Engineer: This site combines an exposed strand edge, a hydrophobic patch and charges of both signs, so a binder must match backbone, shape and charge together. The target is an NYN domain-containing protein: MLAVPALPVLCIDGAARTSVESWSRRAGRLRMGAGGAGIMVRVERCAAGRLKDAYPVGAHDVEVVLETDQDTETASGLLRTLVRAVRAADPRCRRVVYAVAEGDQGAAERAASAGFRHVVDVDLADRQLSLLVHEPDWVTGTDADLDHVPGT

The starting minibinder has 64 residues: REYIRRRYRFPAEDDRGRTYSLTMYRDYYDDDDEIISFSFRLSGGPDRRIRKAFYRRVYRFFFN

Folding the sequences together gives this model.
Amino acid sequence: MLAVPALPVLCIDGAARTSVESWSRRAGRLRMGAGGAGIMVRVERCAAGRLKDAYPVGAHDVEVVLETDQDTETASGLLRTLVRAVRAADPRCRRVVYAVAEGDQGAAERAASAGFRHVVDVDLADRQLSLLVHEPDWVTGTDADLDHVPGT
Amino acid sequence: REYIRRRYRFPAEDDRGRTYSLTMYRDYYDDDDEIISFSFRLSGGPDRRIRKAFYRRVYRFFFN
């Protein structure tokens, strides 16, 4: 369990204001945005959190969660910023995961606008999740080659 | 021991807007991390070429 790589410190550029509310080896919480309230964001290694049993998580996979804002344009911008920051801090991170309740199309649309793809719906013991995943372009470009088939 | 089934649904859309769905089940006992079985159903009627690319995408997601 503790073999999971530590969650790196993120360098957030472009946001009007960012403050770290808490940060540990496995998870962190940030407040992002202008104004008094800001938008609460949680970042976590998938292998150390709620998604560890959802799929065979990679050691470097990271989940991001927007806890307070539902506005599509703002949420999409934050997700793009977070993906860039995570990959800058951990170039080995292939998957940034945004897991939402199955059927929450607003949340799915916000992630899609930020370049996440709806990869899979998974039924867990107590909930159903849609996993929206952001992967590097070299990964998604390979998937677009429909003539390339693994050996049989 | 407890039997566990995880159900997965993989949506996909081709460049003409046609949608496809693959349902996959992973079955195992809670005291064993061995995958007991995979079963899957592919809906939407894709041709062989699209089916192979789709299965490759699913395989890469699970088994990298």

Analyst: Every structure and binding effect here is predicted; none is measured. The binder's first strand pairs with target Asp121 and Asp123, while its helix rests Phe61 against target Tyr55, Val119 and Val120. Each design is built on, and compared with, the best so far: the incumbent.

Engineer: What does p.Arg57Asp do in the binder's helix?

Analyst: It is expected to enhance affinity, and is carried forward. Arg57 sits near target Arg117, positive against positive, whereas Asp57 forms a salt bridge with it, and the pose shifts. Turning repulsion into attraction probably explains the gain.

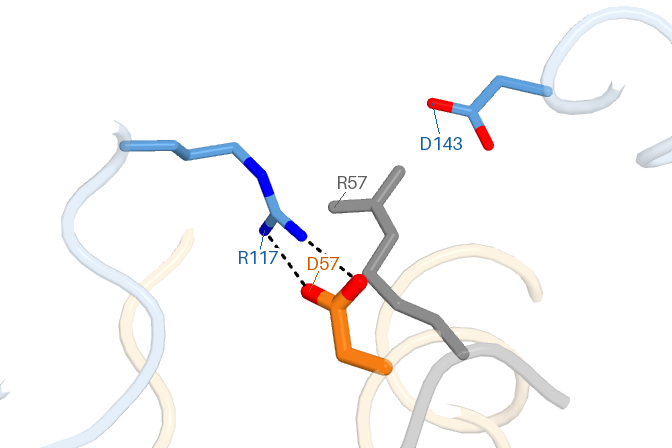
The p.Arg57Asp substitution with target Arg117 and Asp143; the old side chain is gray, the new orange and target residues blue. These views use one predicted model apiece and draw its polar contacts as dashes; only those that persist from model to model count as bonds in the text.

Engineer: And p.Ile35Val with p.Phe61Leu?

Analyst: That pair is expected to enhance affinity greatly, and becomes the incumbent. Loop position 35 has no lasting target contact either way. Leu61 keeps target Tyr55 and Val120, exchanging Val119 and Leu131 for packing against Arg95. A smaller hydrophobic side chain may fit better, though this design isolates neither substitution.

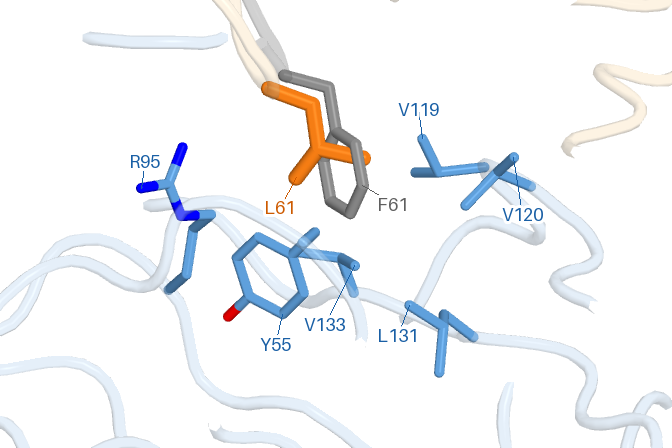
The p.Phe61Leu substitution among target Tyr55, Arg95, Val119, Val120 and Leu131.

Engineer: What about p.Tyr20His, p.Phe40Tyr and p.Ala53Lys?

Analyst: They are expected to reduce affinity. Strand positions 20 and 40 stay off the target. In the helix, Ala53 grazes target Leu146, while Lys53 approaches target Arg117; repulsion is possible, but the three effects cannot be separated.

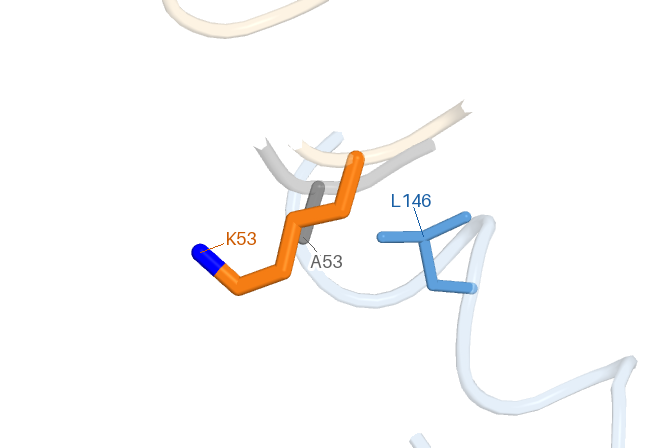
The p.Ala53Lys substitution beside target Leu146.

Engineer: And p.Tyr20His alone?

Analyst: Predicted affinity is about unchanged, so the incumbent stays. Neither side chain engages the target, suggesting that the preceding loss involves the other substitutions.

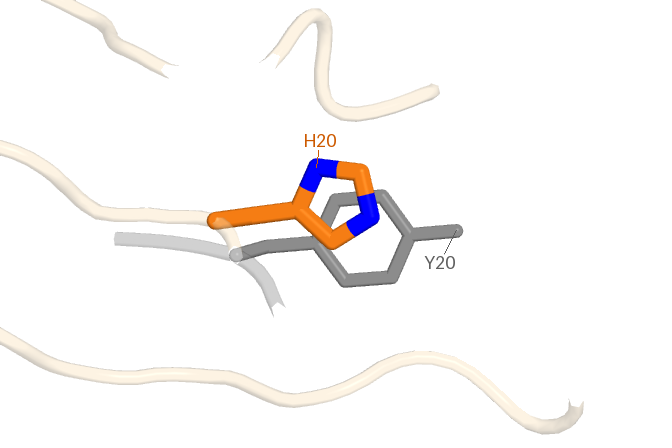
The p.Tyr20His substitution, with no target residue close enough to draw.

Engineer: How do p.Leu42Pro and p.Pro46Ala fare?

Analyst: They are expected to reduce affinity sharply. Neither position steadily contacts the target, yet binder Arg6 loses its packing and Arg7 its backbone hydrogen bond to target Asp123. Proline lacks an amide hydrogen and may disrupt the third strand, although the loop change at 46 could contribute.

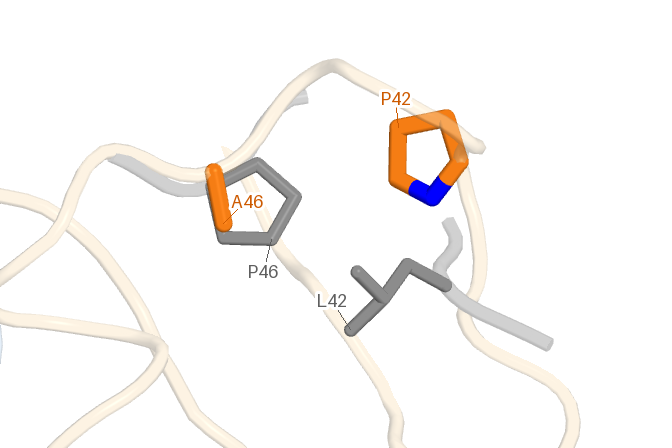
The p.Leu42Pro and p.Pro46Ala substitutions, with the old binder overlaid on the new pose and no target residue nearby.

Engineer: What of p.Asp27Glu, in the second strand?

Analyst: A large reduction in affinity is expected. The charge is conserved and neither residue holds onto the target, so the contacts do not explain it.

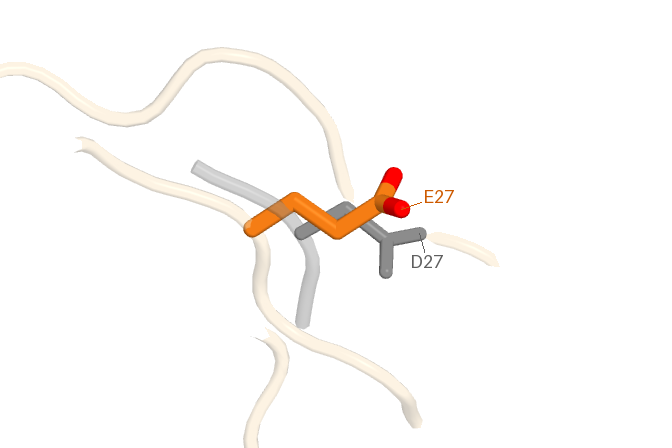
The p.Asp27Glu substitution, with no target residue in drawing range.

Engineer: And p.Arg48Asn, in the helix?

Analyst: It is expected to reduce affinity. Arg48 lies against target Thr152, which the shorter asparagine does not steadily reach. That loss may outweigh a new salt bridge from binder Lys52 to target Asp147.

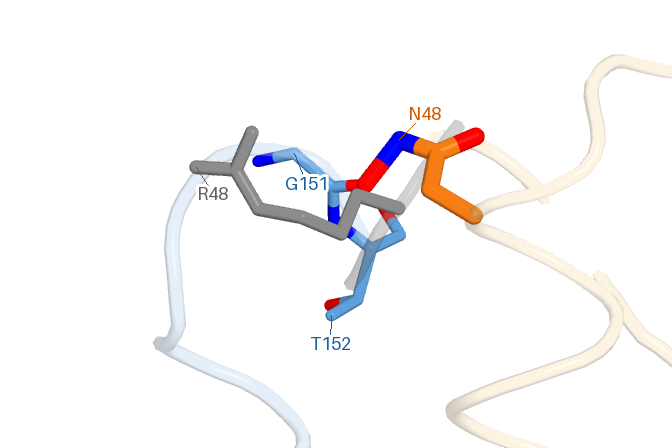
The p.Arg48Asn substitution near target Gly151 and Thr152.

Engineer: What happens with p.Tyr20His, p.Ala53Lys and p.Tyr55Leu?

Analyst: Affinity is expected to hold roughly steady, and the incumbent remains. Binder positions 20 and 55 make no stable target contact. Lys53 again nears target Arg117, so that like-charge pairing does not always bring a net loss.

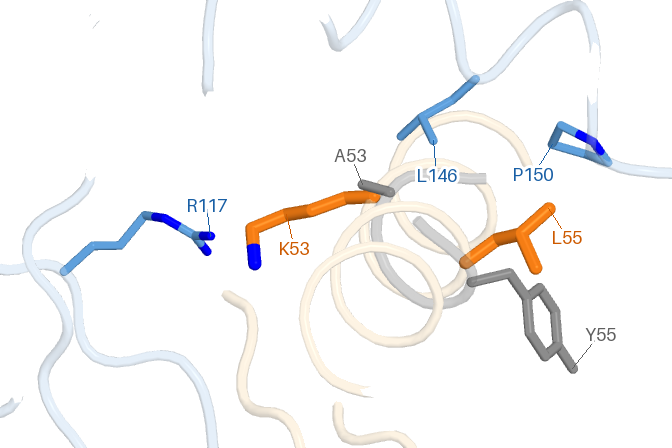
The p.Tyr55Leu and p.Ala53Lys substitutions with target Arg117, Leu146 and Pro150.

Engineer: And p.Arg49Glu, p.Lys52Arg and p.Asp57Asn, all in the helix?

Analyst: Together they are expected to reduce affinity. Arg52 packs more firmly against target Leu146, but position 49 loses its light touch on target Leu146 and Asp147. Asn57 meets target Val119 and trades the Arg117 salt bridge for a hydrogen bond. Poorer charge matching is a plausible cause.

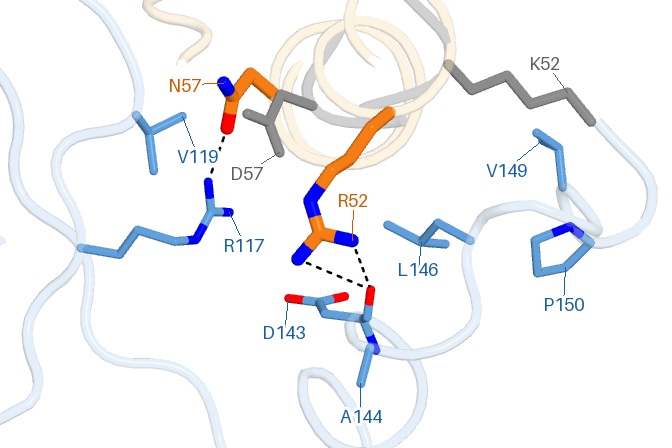
The p.Lys52Arg and p.Asp57Asn substitutions with target Arg117, Val119 and Leu146.

Engineer: Suppose p.Arg49Glu and p.Asp57Asn come with p.Leu61Phe?

Analyst: That is expected to reduce affinity greatly. The same light contacts and salt bridge disappear. Phe61 reaches target Val119 and Val133 but leaves Val120, and binder Phe62 loses target Tyr55, perhaps because the larger ring crowds the patch.

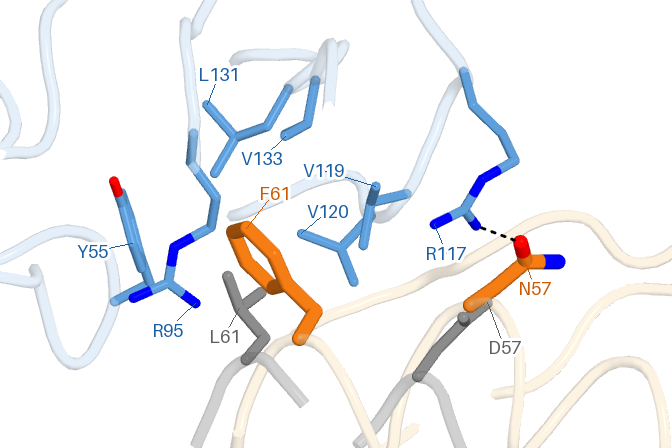
The p.Leu61Phe and p.Asp57Asn substitutions with target Tyr55, Arg95, Arg117 and Val120.

Engineer: What does p.Arg49Ile do by itself?

Analyst: Reduced affinity is expected. Arg49 only brushes target Leu146 and Asp147, and isoleucine keeps neither contact. A long, positive side chain may be useful near that aspartate.

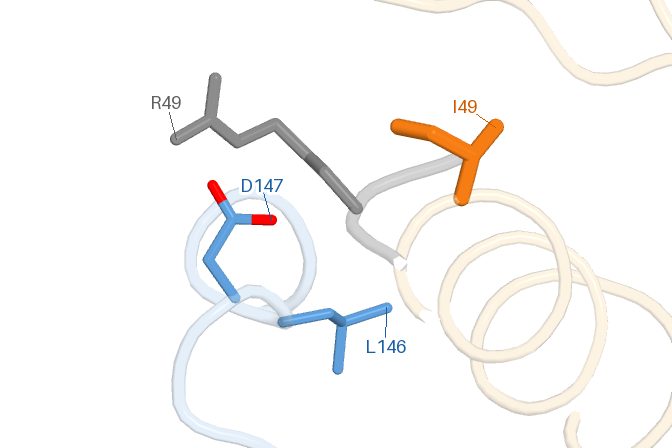
The p.Arg49Ile substitution beside target Leu146 and Asp147.

Engineer: How about p.Gly45Asn, p.Asp57Gln and p.Leu61Phe?

Analyst: This design is expected to reduce affinity markedly. Loop position 45 stays off the target. The pose shifts, and Gln57 rests against target Leu146 without the Arg117 salt bridge. Phe61 touches more of the hydrophobic patch than leucine, so broader contact need not mean a better design.

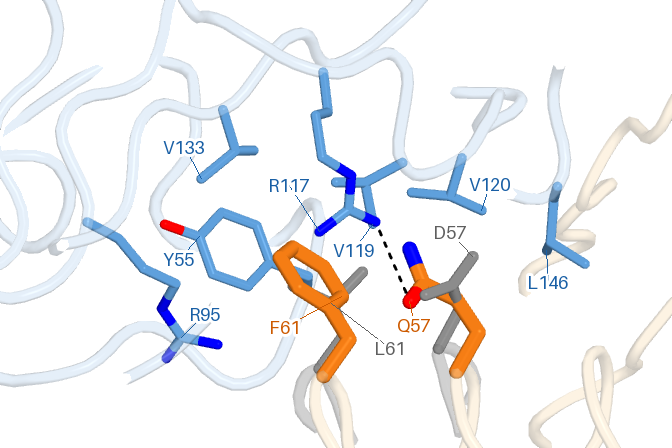
The p.Leu61Phe and p.Asp57Gln substitutions with target Tyr55, Arg117, Val120 and Leu146.

Engineer: And p.Asp57Glu with p.Leu61Phe?

Analyst: Expected affinity falls steeply, although Glu57 preserves the bridge to target Arg117. The pose shifts and binder Tyr8 loses its packing against target Ala54. Every design restoring Phe61 fares much worse, which casts suspicion on the ring without isolating it.

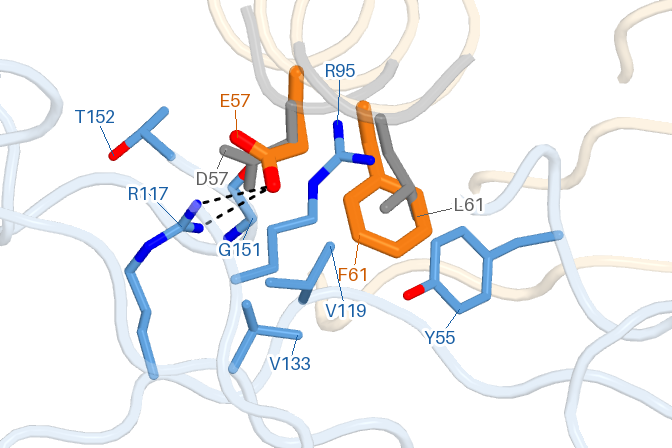
The p.Leu61Phe and p.Asp57Glu substitutions with target Tyr55, Arg95, Arg117 and Val119.

Engineer: What follows from p.Arg6Glu, p.Arg7His and p.Arg60Met?

Analyst: They are expected to reduce affinity severely, and the binder cannot be placed reliably enough to describe new contacts. In the incumbent, Arg6 lies against target Val122 and Leu124, Arg7 forms a salt bridge with target Asp123, and Arg60 with target Glu135 and Asp143. Removing so much positive charge probably suits this acidic surface poorly.

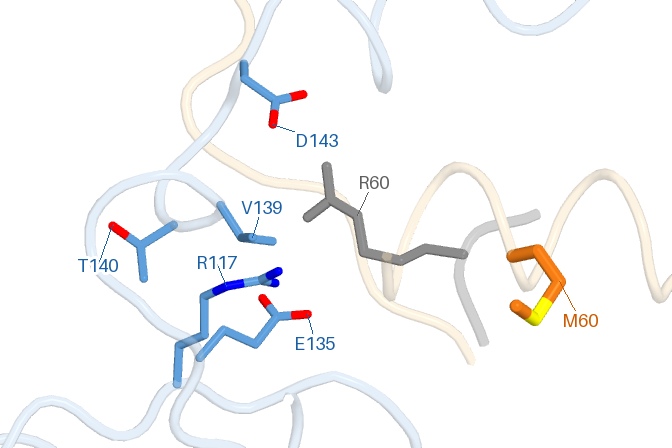
The p.Arg60Met substitution with target Arg117, Glu135, Val139 and Asp143.

Engineer: And p.Asp33Asn with p.Phe40Tyr?

Analyst: The pair is expected to reduce affinity. Neither loop position 33 nor strand position 40 engages the target, yet binder Leu61 loses target Arg95 and binder Phe62 loses target Tyr55. The effect seems indirect, and its source is unclear.

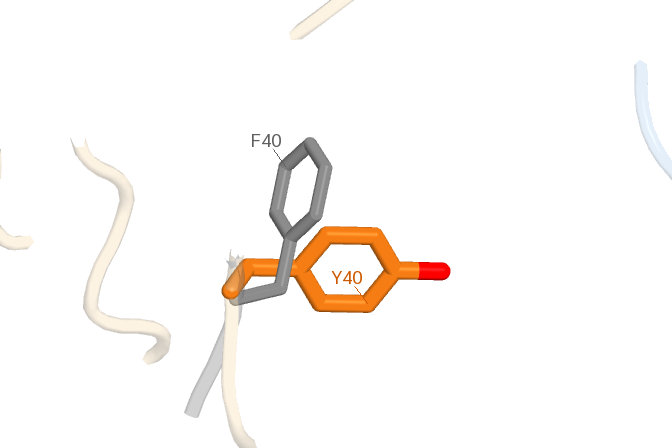
The p.Phe40Tyr substitution, with no target residue near enough to show.

Engineer: What do p.Arg49Tyr, p.Phe62Leu and p.Asn64Tyr do?

Analyst: They are expected to reduce affinity greatly. Tyr64, at the binder's end, gains packing against target Arg94 and Val139, but position 49 loses its light contacts. Where Phe62 covers target Tyr55 and Pro56, leucine merely grazes Pro56. Binder Arg7 also loses its backbone bond to target Asp123, suggesting that both helix and strand loosen.

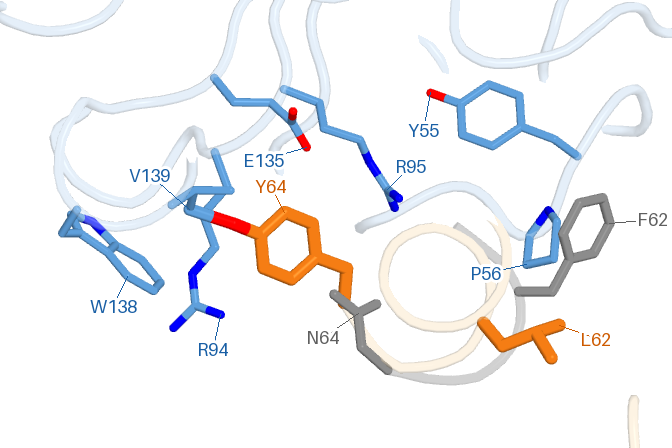
The p.Asn64Tyr and p.Phe62Leu substitutions with target Tyr55, Pro56, Arg94 and Val139.

Engineer: What about p.Phe38Tyr, p.Phe40Tyr and p.Ala53Lys?

Analyst: These are expected to enhance affinity, giving a new incumbent. Neither third-strand phenylalanine steadily contacts the target, but Tyr38 packs against target Pro150, while Tyr40 hydrogen-bonds to that proline's backbone and meets target Gly151 and Thr152. Lys53 has no lasting contact, and binder Arg60 loses its salt bridges. Since Tyr40 also appears in losing designs, it may need Tyr38 to engage this loop.

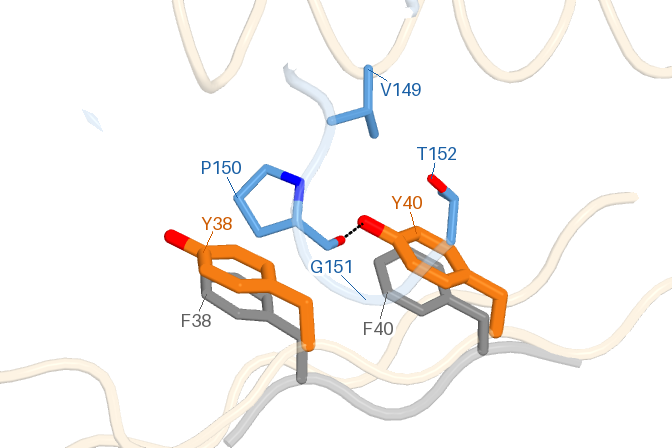
The p.Phe40Tyr and p.Phe38Tyr substitutions with target Val149, Pro150, Gly151 and Thr152.

Engineer: Which design is best overall?

Analyst: The one combining p.Ile35Val, p.Phe38Tyr, p.Phe40Tyr, p.Ala53Lys, p.Arg57Asp and p.Phe61Leu. Its interface is confidently modelled, and its predicted affinity is far above the start's. Its sequence is: REYIRRRYRFPAEDDRGRTYSLTMYRDYYDDDDEVISYSYRLSGGPDRRIRKKFYRDVYRLFFN

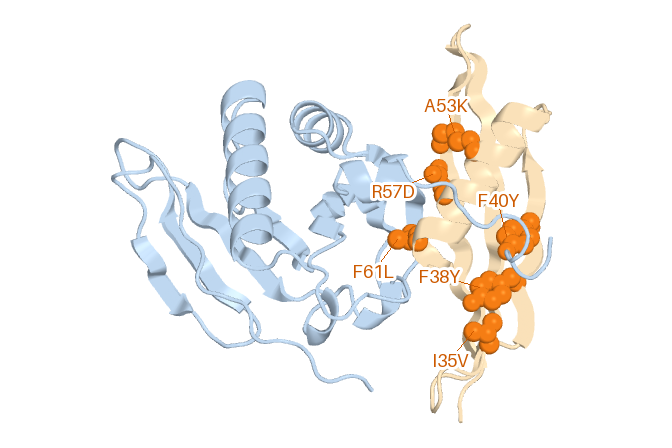
The final complex, with the target pale blue, the binder pale orange and side chains that differ from the start as orange spheres.

Engineer: What does this target want from a binder?

Analyst: The predictions favor a strand paired with target Asp121 and Asp123, with binder Arg7 and Arg9 supplying salt bridges and Tyr8 and Phe10 covering target valines. They favor binder Leu61 and Phe62 around target Tyr55, aspartate over arginine at binder position 57, and Tyr38 together with Tyr40 at the target's Pro150 loop. They disfavor losing binder Arg48 or Arg49, lengthening binder Asp27 to glutamate, and combinations that restore Phe61, strip the interface arginines or put proline in the third strand.